The binder, an antibody Fv, covers a largely helical patch and the neighbouring loops of a bacterial SnoaL-like domain-containing protein. All structures and effects on binding described here come from a model, with no laboratory measurement.

Target sequence: MTKQEMDATAEAYFTAVCAGDAEQLRALFADDVRWRIPKGAIEPYGGVHQGAEKIVGMMLGAVGESFVAGSQRFHVRTTLIGDDVVCKETEMTATAPDGRAYRNDYTFFFAFRGGSISEIREHVDTRYAAEFFG

Starting Fv: VH: QVQLQQSGAELMKPGASVKISCKATGYNFTYSFMEWVKQRPGHGLEWIGEIFPGAGDTNYNEKFKGKATFTADTSSNTAYMQLSSLTSEDSAVYYCARLKMLIYALIWYWGQGTSVTVSS VL: DIKMTQSPSSMYASLGERVTITCKASQDIGKTLSWFQQKPGKSPKTLIYRASRLEDGVPSRFSGSGSGQDYSLTISSLEYEDMGIYYCLQDSLDSSTFGSGTKLEIK

Structure prediction before any mutation:
């Protein structure tokens, strides 16, 4: 993949997640894609998850239950593009069903193989997230 | 509103198999885990395992491997648990439960239970 | 494997009394703990999730607290309808462990 194609695919990930579009999101992933979440994240999310269909369902299920539809936005601060990886430093904003504003720092590393995302490494302020929902 | 409707009570003979159904309404069946739980008098609640219907992924408590098998039919929003080679130890109430997954919280919504009785 | 130690196994209490039930995990579980109520002949009902969050429709006399390995469920003023069995659960995607249960009876 060219660097432009990798960057466009990483941006399409945010578009698909924010739209809740399972088909679009699935199309970006290798069949054996991995989703790595910080160990400090609360079970069931902390650790490594594998498999495109499972990950799409988990991502869209959790977002759909946690935030008002259409309220999620990723505001990219920094893009770094390597040979087979794109890093996106973002602030994610959303509205919870009870009306509270969620604002958290999310940094993503998207690894690529064969034209598809093969791993998503998510870094997030897990303390903020746990206190907001906990 | 989340609702889980389980199939009716079963009276079974030793060595037989039984299949319990759990029909889900009120949420996206393919985006939540379905949990299975056993309850015998005097033994409390015991986790059997789970299925992710959207992908068919299963995870079994080691104690129940070979005893329980989970399947799901996404066209009918119905999860199934089959119990094989029934013995009196399998006489229990079996629950399905939907696991509502928030970003950092889990919430259980329970079916009404299915009684299985294995007669000698 | 995470072990959940729930106590007491049973108790008698009077109407209006403050009741506390405890669960201790064998390791830090990061508040991944739920409390359920099971009335006779009924399925379990979620009272508390994430250690302290009250499920919709659950009376405010129920509260949960704790962190790390130590968790408790409190009924601030016992009512007759609160009779039943109470379970804690450590929940995760890979495995889930129930406490042994507490039977609550009213004098």
């Amino acid at each position: 993949m060219t660097k432009q194609e990798m960057d466009a695919t990483a941006e399409a990930y945010f578009t698909a997640v924010c739209a809740g579009d399972a088909e679009q999101l699935r199309a970006l992933f290798a069949d054996d894609v991995r989703w790595r979440i910080p160990k400090g994240a609360i079970e069931p999310y902390g650790g490594v998850h594998q498999g495109a269909e499972k990950i799409v369902g988990m991502m869209l299920g959790a977002v759909g239950e946690s935030f008002v539809a259409g309220s999620q936005r990723f505001h990219v601060r920094t893009t770094l593009i390597g040979d087979d990886v794109v890093c996106k430093e973002t602030e994610m904003t959303a509205t919870a069903p009870d009306g509270r504003a969620y604002r958290n720092d999310y940094t993503f590393f998207f690894a690529f193989r064969g034209g598809s995302i093969s791993e998503i490494r998510e870094h997030v302020d897990t303390r903020y997230a746990a206190e907001f929902f906990g | 509103q989340v609702q889980l409707q389980q199939s009716g009570a079963e009276l079974m003979k030793p060595g037989a198999s039984v299949k319990i159904s759990c029909k889900a309404t009120g949420y996206n069946f393919t985006y939540s885990f379905m949990e299975w739980v056993k309850q015998r008098p005097g033994h409390g609640l015991e986790w059997i395992g789970e299925i992710f219907p959207g992908a068919g992924d299963t995870n079994y408590n080691e104690k129940f491997k070979g005893k329980a098998t989970f399947t799901a039919d996404t066209s009918s929003n119905t999860a199934y648990m089959q119990l094989s080679s029934l013995t009196s130890e399998d006489s229990a109430v079996y629950y399905c439960a939907r696991l509502k997954m928030l970003i950092y919280a889990l919430i259980w919504y329970w079916g009404q239970g299915t009684s299985v009785t294995v007669s000698s | 494997d995470i072990k959940m130690t729930q106590s007491p196994s049973s108790m008698y209490a009077s109407l209006g009394e403050r009741v506390t039930i405890t669960c201790k995990a064998s390791q830090d579980i990061g508040k991944t703990l739920s409390w359920f109520q099971q009335k006779p002949g009924k399925s379990p009902k979620t009272l508390i999730y994430r250690a302290s969050r009250l499920e919709d429709g659950v009376p405010s006399r129920f509260s949960g607290s704790g962190s790390g390995q130590d968790y408790s469920l409190t009924i601030s003023s016992l009512e007759y309808e609160d009779m039943g069995i109470y379970y804690c659960l450590q929940d995760s995607l890979d495995s889930s462990t129930f406490g042994s249960g507490t039977k609550l009876e009213i004098k």

Numbering is sequential along each chain. Binder residues are labelled heavy or light, and all others belong to the target.

## Mutant 1

Heavy Phe52 to Tyr, heavy Leu102 to Phe and heavy Tyr104 to Phe are made together. Heavy Phe52 rests on target Lys54, Gly57 and Met58. Heavy Leu102 meets Glu65 and makes a backbone hydrogen bond to Tyr45, while heavy Tyr104 contacts Ala41, Ile42, Ala129 and Phe133.

Predicted binding is greatly reduced. No reliable pose emerges, so the responsible mutation cannot be identified.

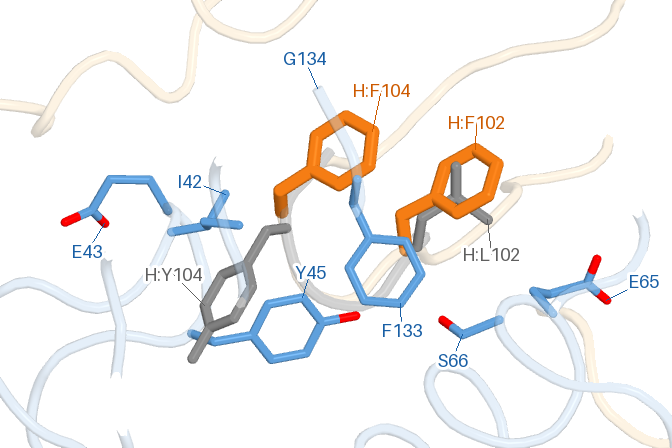
Heavy Tyr104 to Phe and Leu102 to Phe near target Ile42, Tyr45, Glu65 and Phe133, with old side chains gray, new ones orange and target residues blue. Throughout, dashed lines are the polar contacts of just the one model drawn; the description keeps to bonds found in a majority of the models.

## Mutant 2

The mutations are heavy Tyr31 to Ile and heavy Asp57 to Gln. The tyrosine lies across target Gly57, Leu60 and Gly61, and the aspartate grazes Lys54.

Predicted binding is reduced. The pose shifts: heavy Ile31 reaches only Leu60, and heavy Phe52 leaves Lys54 and Met58. Heavy Gln57 meets Glu53 and Lys54, and light Asp94 forms a salt bridge with Lys54. Glycines leave a flat stretch of helix exposed, which a ring probably covers better than a branched chain.

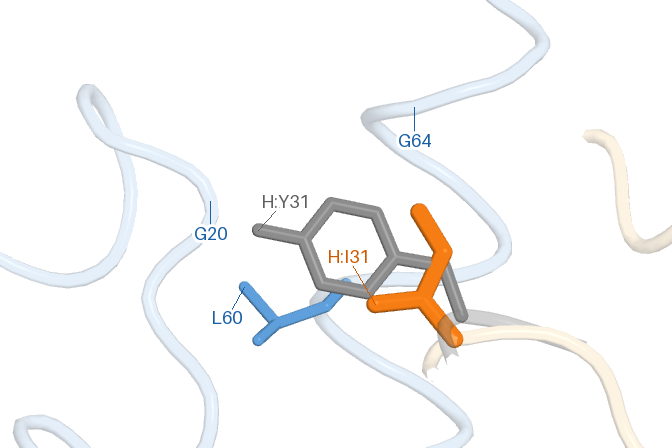
Heavy Tyr31 to Ile near target Leu60, with the old binder overlaid on the new pose.

## Mutant 3

Light Thr32 to Ile and light Asp91 to Glu alter two neighbours of target Glu43. The threonine sits against it, and the aspartate only brushes it.

The pair reduces predicted binding. Light Ile32 still meets Glu43, light Glu91 has no stable contact, and heavy Phe52 loses Met58. Removing a hydroxyl beside a charged residue may be unfavourable, but the contacts give no clear explanation.

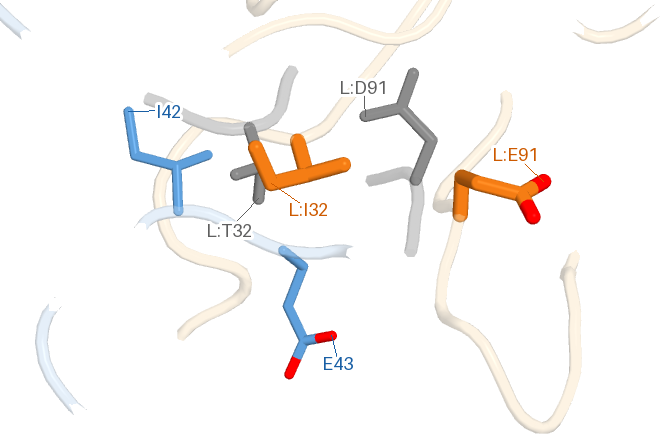
Light Thr32 to Ile and Asp91 to Glu beside target Ile42 and Glu43.

## Mutant 4

This mutant combines heavy Tyr104 to Asn, light Arg53 to Val and light Ser92 to His. The tyrosine occupies the patch around target Ile42 and Phe133. The arginine touches Gly134 close to the like-charged Arg100, and the serine skims Glu43.

Predicted binding is sharply reduced. Heavy Asn104 hydrogen-bonds to the Phe133 backbone but gives up Ala41 and Ala129. Light Val53 has no lasting contact, and light His92 just reaches Pro44. The pose moves, pulling heavy Tyr31 off Leu60 and Gly61. A short polar side chain probably suits the hydrophobic patch poorly.

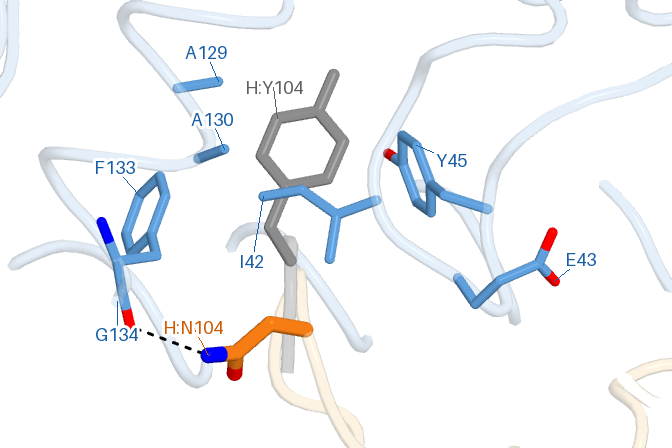
Heavy Tyr104 to Asn among target Ile42, Ala129 and Phe133.

## Mutant 5

Heavy Phe52 to His comes with heavy Met101 to Ile and heavy Leu106 to Pro. The phenylalanine and methionine share target Met58, the methionine also touches Tyr45, and the leucine rests on Pro44.

The result is greatly reduced predicted binding, without a dependable pose. A more polar ring, an added branch or proline's constraint on the CDR-H3 backbone could each be responsible.

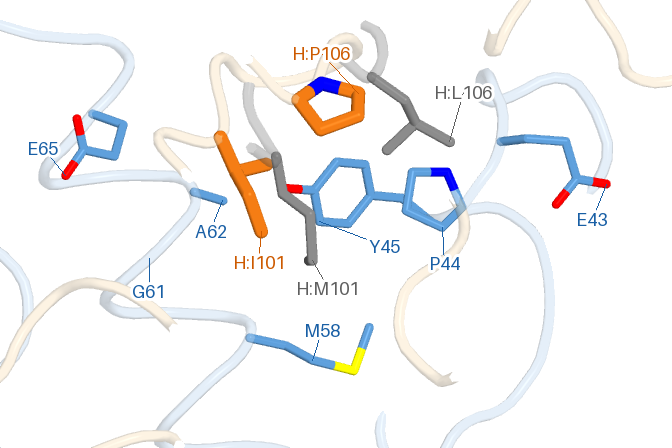
Heavy Met101 to Ile and Leu106 to Pro near target Pro44, Tyr45 and Met58.

## Mutant 6

Heavy Ala55 to Glu is paired with heavy Leu102 to Trp. The alanine lies against target Glu53 and Lys54, and the leucine against Tyr45 and Glu65.

Predicted binding is much reduced, and the model cannot place the binder with confidence. The indole may be too bulky, or the new carboxylate may repel Glu53.

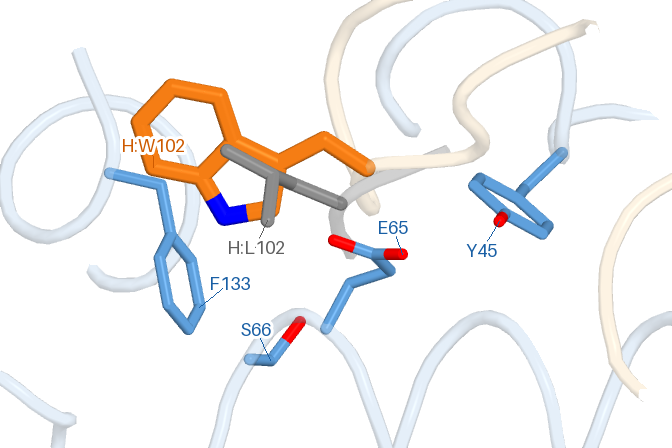
Heavy Leu102 to Trp near target Tyr45, Glu65, Ser66 and Phe133.

## Mutant 7

Here the mutations are heavy Phe33 to Tyr and light Arg53 to Lys. The phenylalanine grazes target Lys54, and the arginine touches Gly134 near Arg100.

Predicted binding is improved, and this becomes the running best. Heavy Tyr33 still only grazes Lys54, while light Lys53 brushes Phe133 and Gly134 and is no longer close to Arg100. Heavy Asp57 now meets Lys54, and light Leu93 meets Tyr45. Eased charge repulsion may contribute, although neither mutation is tested alone.

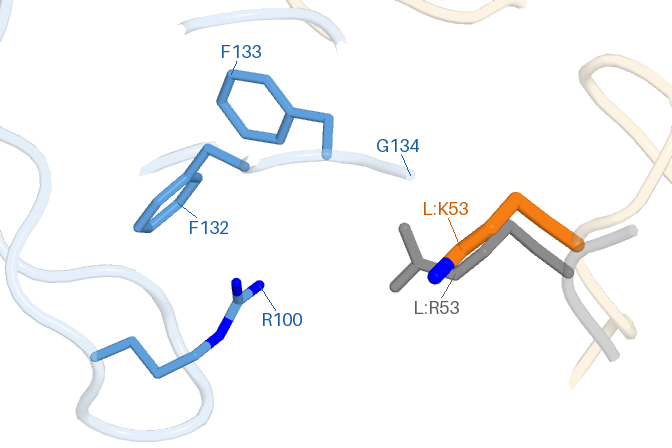
Light Arg53 to Lys near target Arg100, Phe133 and Gly134.

## Mutant 8

Heavy Tyr31 to Ser and heavy Phe52 to Tyr change two rings on the target helix running from Lys54 to Gly61.

Against the running best, predicted binding is strongly reduced. Heavy Ser31 scarcely reaches Gly61, and heavy Tyr52 keeps only Gly57. Despite some new contacts nearby, the salt bridges from heavy Asp57 to Lys54 and heavy Lys100 to Glu65 disappear. Both original rings plausibly help seat the binder on this helix.

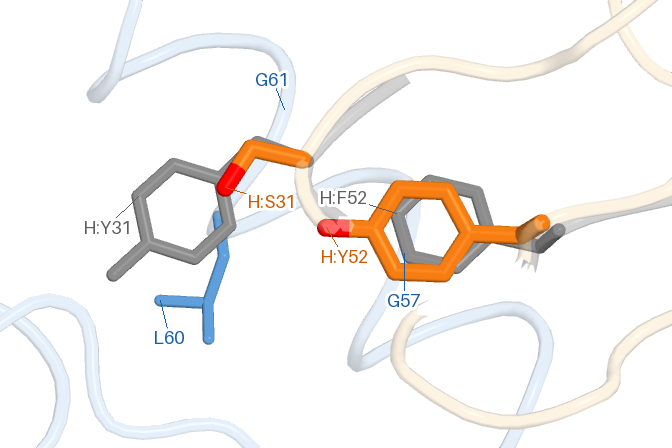
Heavy Phe52 to Tyr and Tyr31 to Ser near target Gly57, Leu60 and Gly61, with the old binder overlaid on the new pose.

## Mutant 9

Heavy Tyr31 to Arg accompanies light Leu93 to Pro. The tyrosine covers target Gly57, Leu60 and Gly61, and the leucine contacts Tyr45 and His49.

These mutations greatly reduce predicted binding. Heavy Arg31 touches Gly20 and Leu60, light Pro93 meets Pro44 and Met58, and heavy Phe52 loses Lys54 and Met58. Like isoleucine and serine, arginine leaves the helix glycines largely uncovered, which probably contributes.

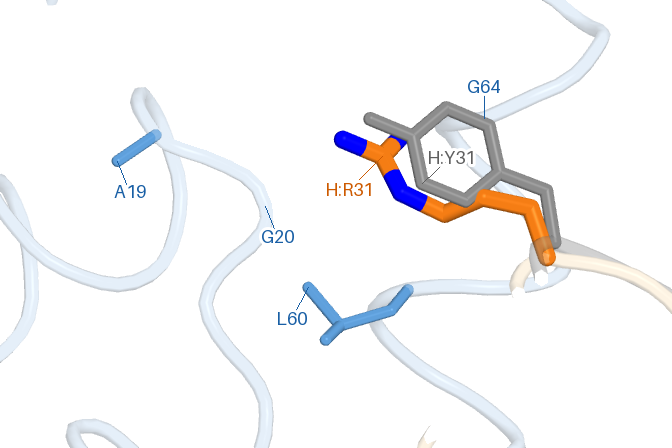
Heavy Tyr31 to Arg near target Gly20 and Leu60, with the old binder overlaid on the new pose.

## Mutant 10

Heavy Met101 to Leu and heavy Tyr104 to Met both fall in CDR-H3. In the running best, the methionine touches target Tyr45 and Met58, and the tyrosine touches Ile42 and Phe133.

Predicted binding is improved, so both mutations are carried forward. Heavy Leu101 contacts Met58 and Ala62. Heavy Met104 keeps Ile42 and Phe133 and adds Ala129 and Ala130. A flexible nonpolar chain may follow this patch better than a rigid ring or a short amide, though the credit belongs to the pair.

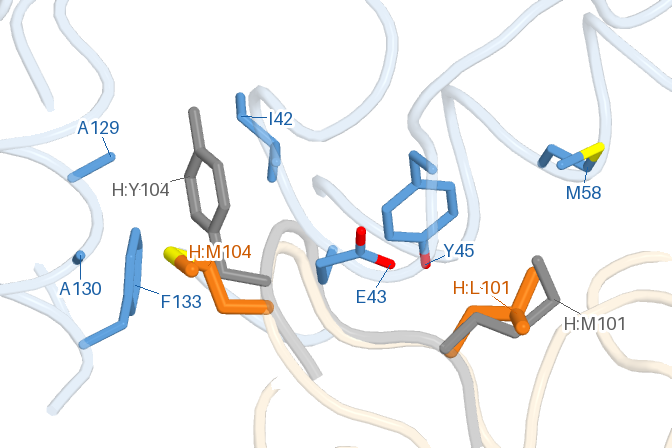
Heavy Tyr104 to Met and Met101 to Leu among target Ile42, Met58, Ala129, Ala130 and Phe133.

## Mutant 11

Heavy Leu102 to Ile is combined with light Leu93 to Val. The heavy leucine contacts target Tyr45 and Glu65, and the light one rests on Pro44 and Tyr45.

Predicted binding is greatly reduced. Heavy Ile102 retains its contacts. Light Val93 trades Tyr45 for Met58 and gains a backbone hydrogen bond to Pro44. Branching near the backbone might strain either loop, but the contacts do not explain so large a loss.

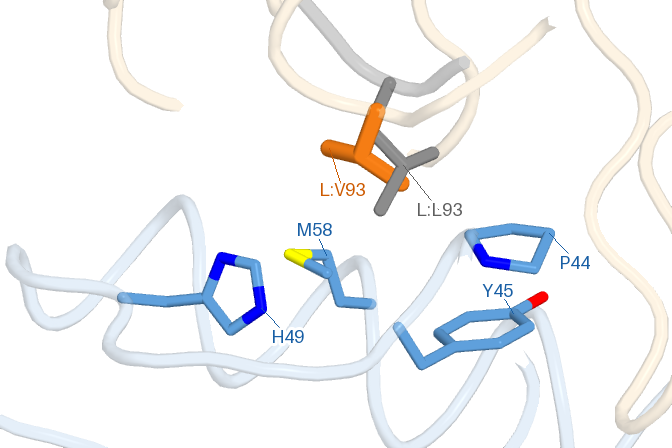
Light Leu93 to Val near target Pro44, Tyr45 and Met58.

## Mutant 12

This mutant makes heavy Asn28 to Ile, heavy Tyr33 to Phe and heavy Leu99 to Val. Only the tyrosine reaches the target, brushing Lys54 and Met58.

With improved predicted binding, it becomes the running best. The restored heavy Phe33 settles against Met58, and light Thr32 gains Pro44. Heavy Ile28 and Val99 make no stable target contact. Better nonpolar packing or indirect shaping of the loops could account for the gain.

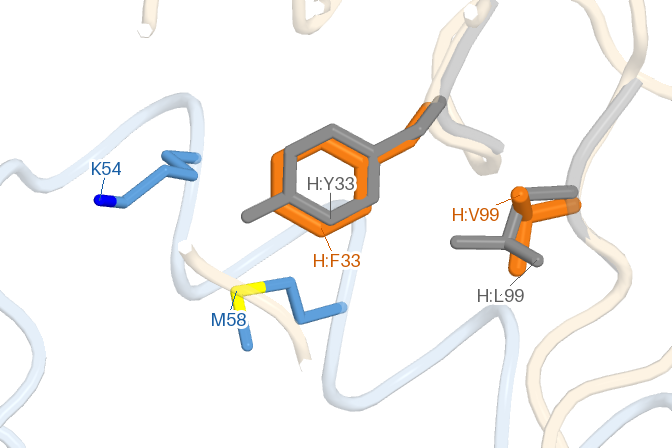
Heavy Tyr33 to Phe and Leu99 to Val, shown with target Lys54 and Met58.

## Mutant 13

The mutations are heavy Leu106 to Thr and light Lys53 to Phe. The leucine rests on target Pro44, and the lysine skims Phe133 and Gly134.

Predicted binding is reduced. Heavy Thr106 still touches Pro44, and light Phe53 sits more fully against Phe133 and Gly134. That added contact may not offset a smaller, more polar partner for Pro44.

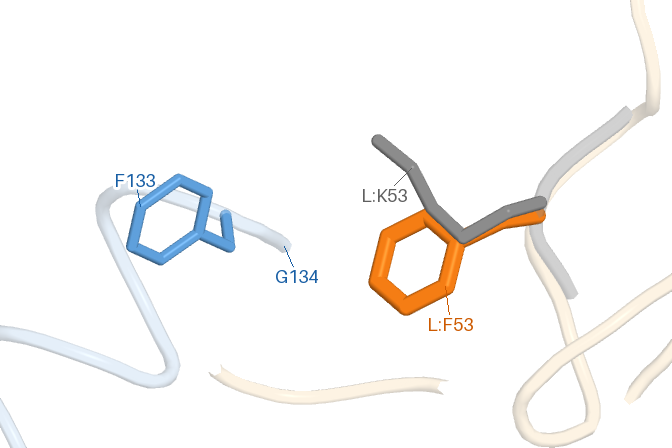
Light Lys53 to Phe beside target Phe133 and Gly134.

## Mutant 14

Heavy Thr30 to Asp is made with light Leu93 to Tyr. The threonine grazes target Gly57, and the leucine lies on Pro44 and Tyr45.

Predicted binding is severely reduced, and no trustworthy pose is found. Tyrosine may crowd the target loop, although the new negative charge could also be responsible.

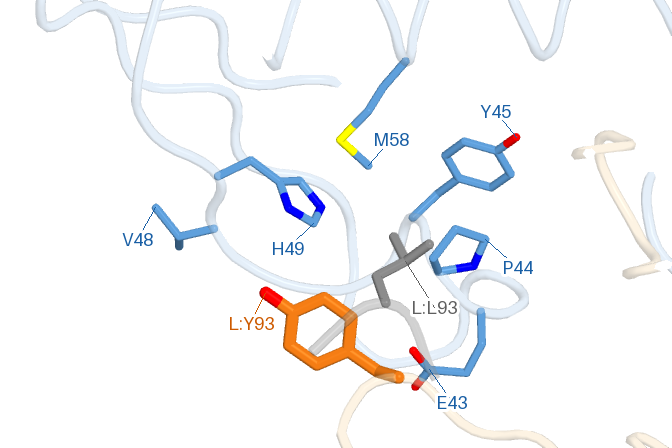
Light Leu93 to Tyr near target Pro44, Tyr45, His49 and Met58.

## The best design

Mutant 12 is the best overall, with a confidently modelled interface and greatly improved predicted binding over the start. It carries heavy Asn28 to Ile, Leu99 to Val, Met101 to Leu and Tyr104 to Met, plus light Arg53 to Lys.

Final Fv: VH: QVQLQQSGAELMKPGASVKISCKATGYIFTYSFMEWVKQRPGHGLEWIGEIFPGAGDTNYNEKFKGKATFTADTSSNTAYMQLSSLTSEDSAVYYCARVKLLIMALIWYWGQGTSVTVSS VL: DIKMTQSPSSMYASLGERVTITCKASQDIGKTLSWFQQKPGKSPKTLIYRASKLEDGVPSRFSGSGSGQDYSLTISSLEYEDMGIYYCLQDSLDSSTFGSGTKLEIK

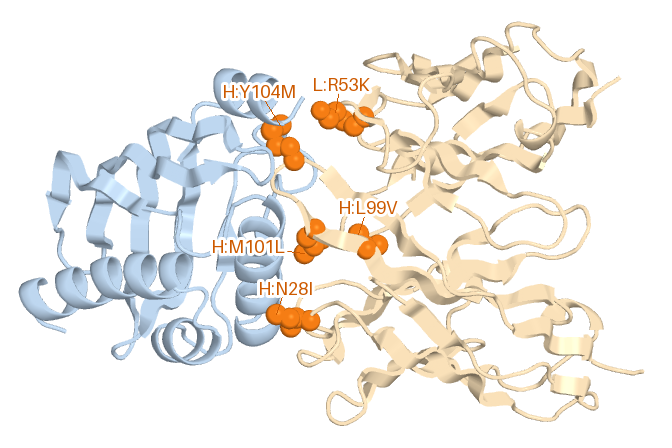
The final complex, with the target pale blue, the binder pale orange and side chains that differ from the start as orange spheres.

## What the target wants

Because mutations come in groups, preferences at single positions are inferences. On the helix from target Lys54 to Ala62, the predictions favor rings at heavy Tyr31 and Phe52, with heavy Phe33 and Leu101 against Met58. Around Ile42 and Phe133, they favor nonpolar chains: heavy Met104, beside heavy Ile103, which also makes a backbone hydrogen bond to Ser66. The Pro44–Tyr45 loop appears to suit leucines at heavy 102, heavy 106 and light 93.

Charge completes the modelled interface. Heavy Arg98 and Lys100 pair with target Glu65, and heavy Asp57 pairs with Lys54. Near target Arg100, the best design has lysine at light 53 in place of arginine.

The predictions argue against removing the ring at heavy 31, making heavy 52 more polar or putting a short polar residue at heavy 104. They also discourage replacing those three leucines, even with similar side chains.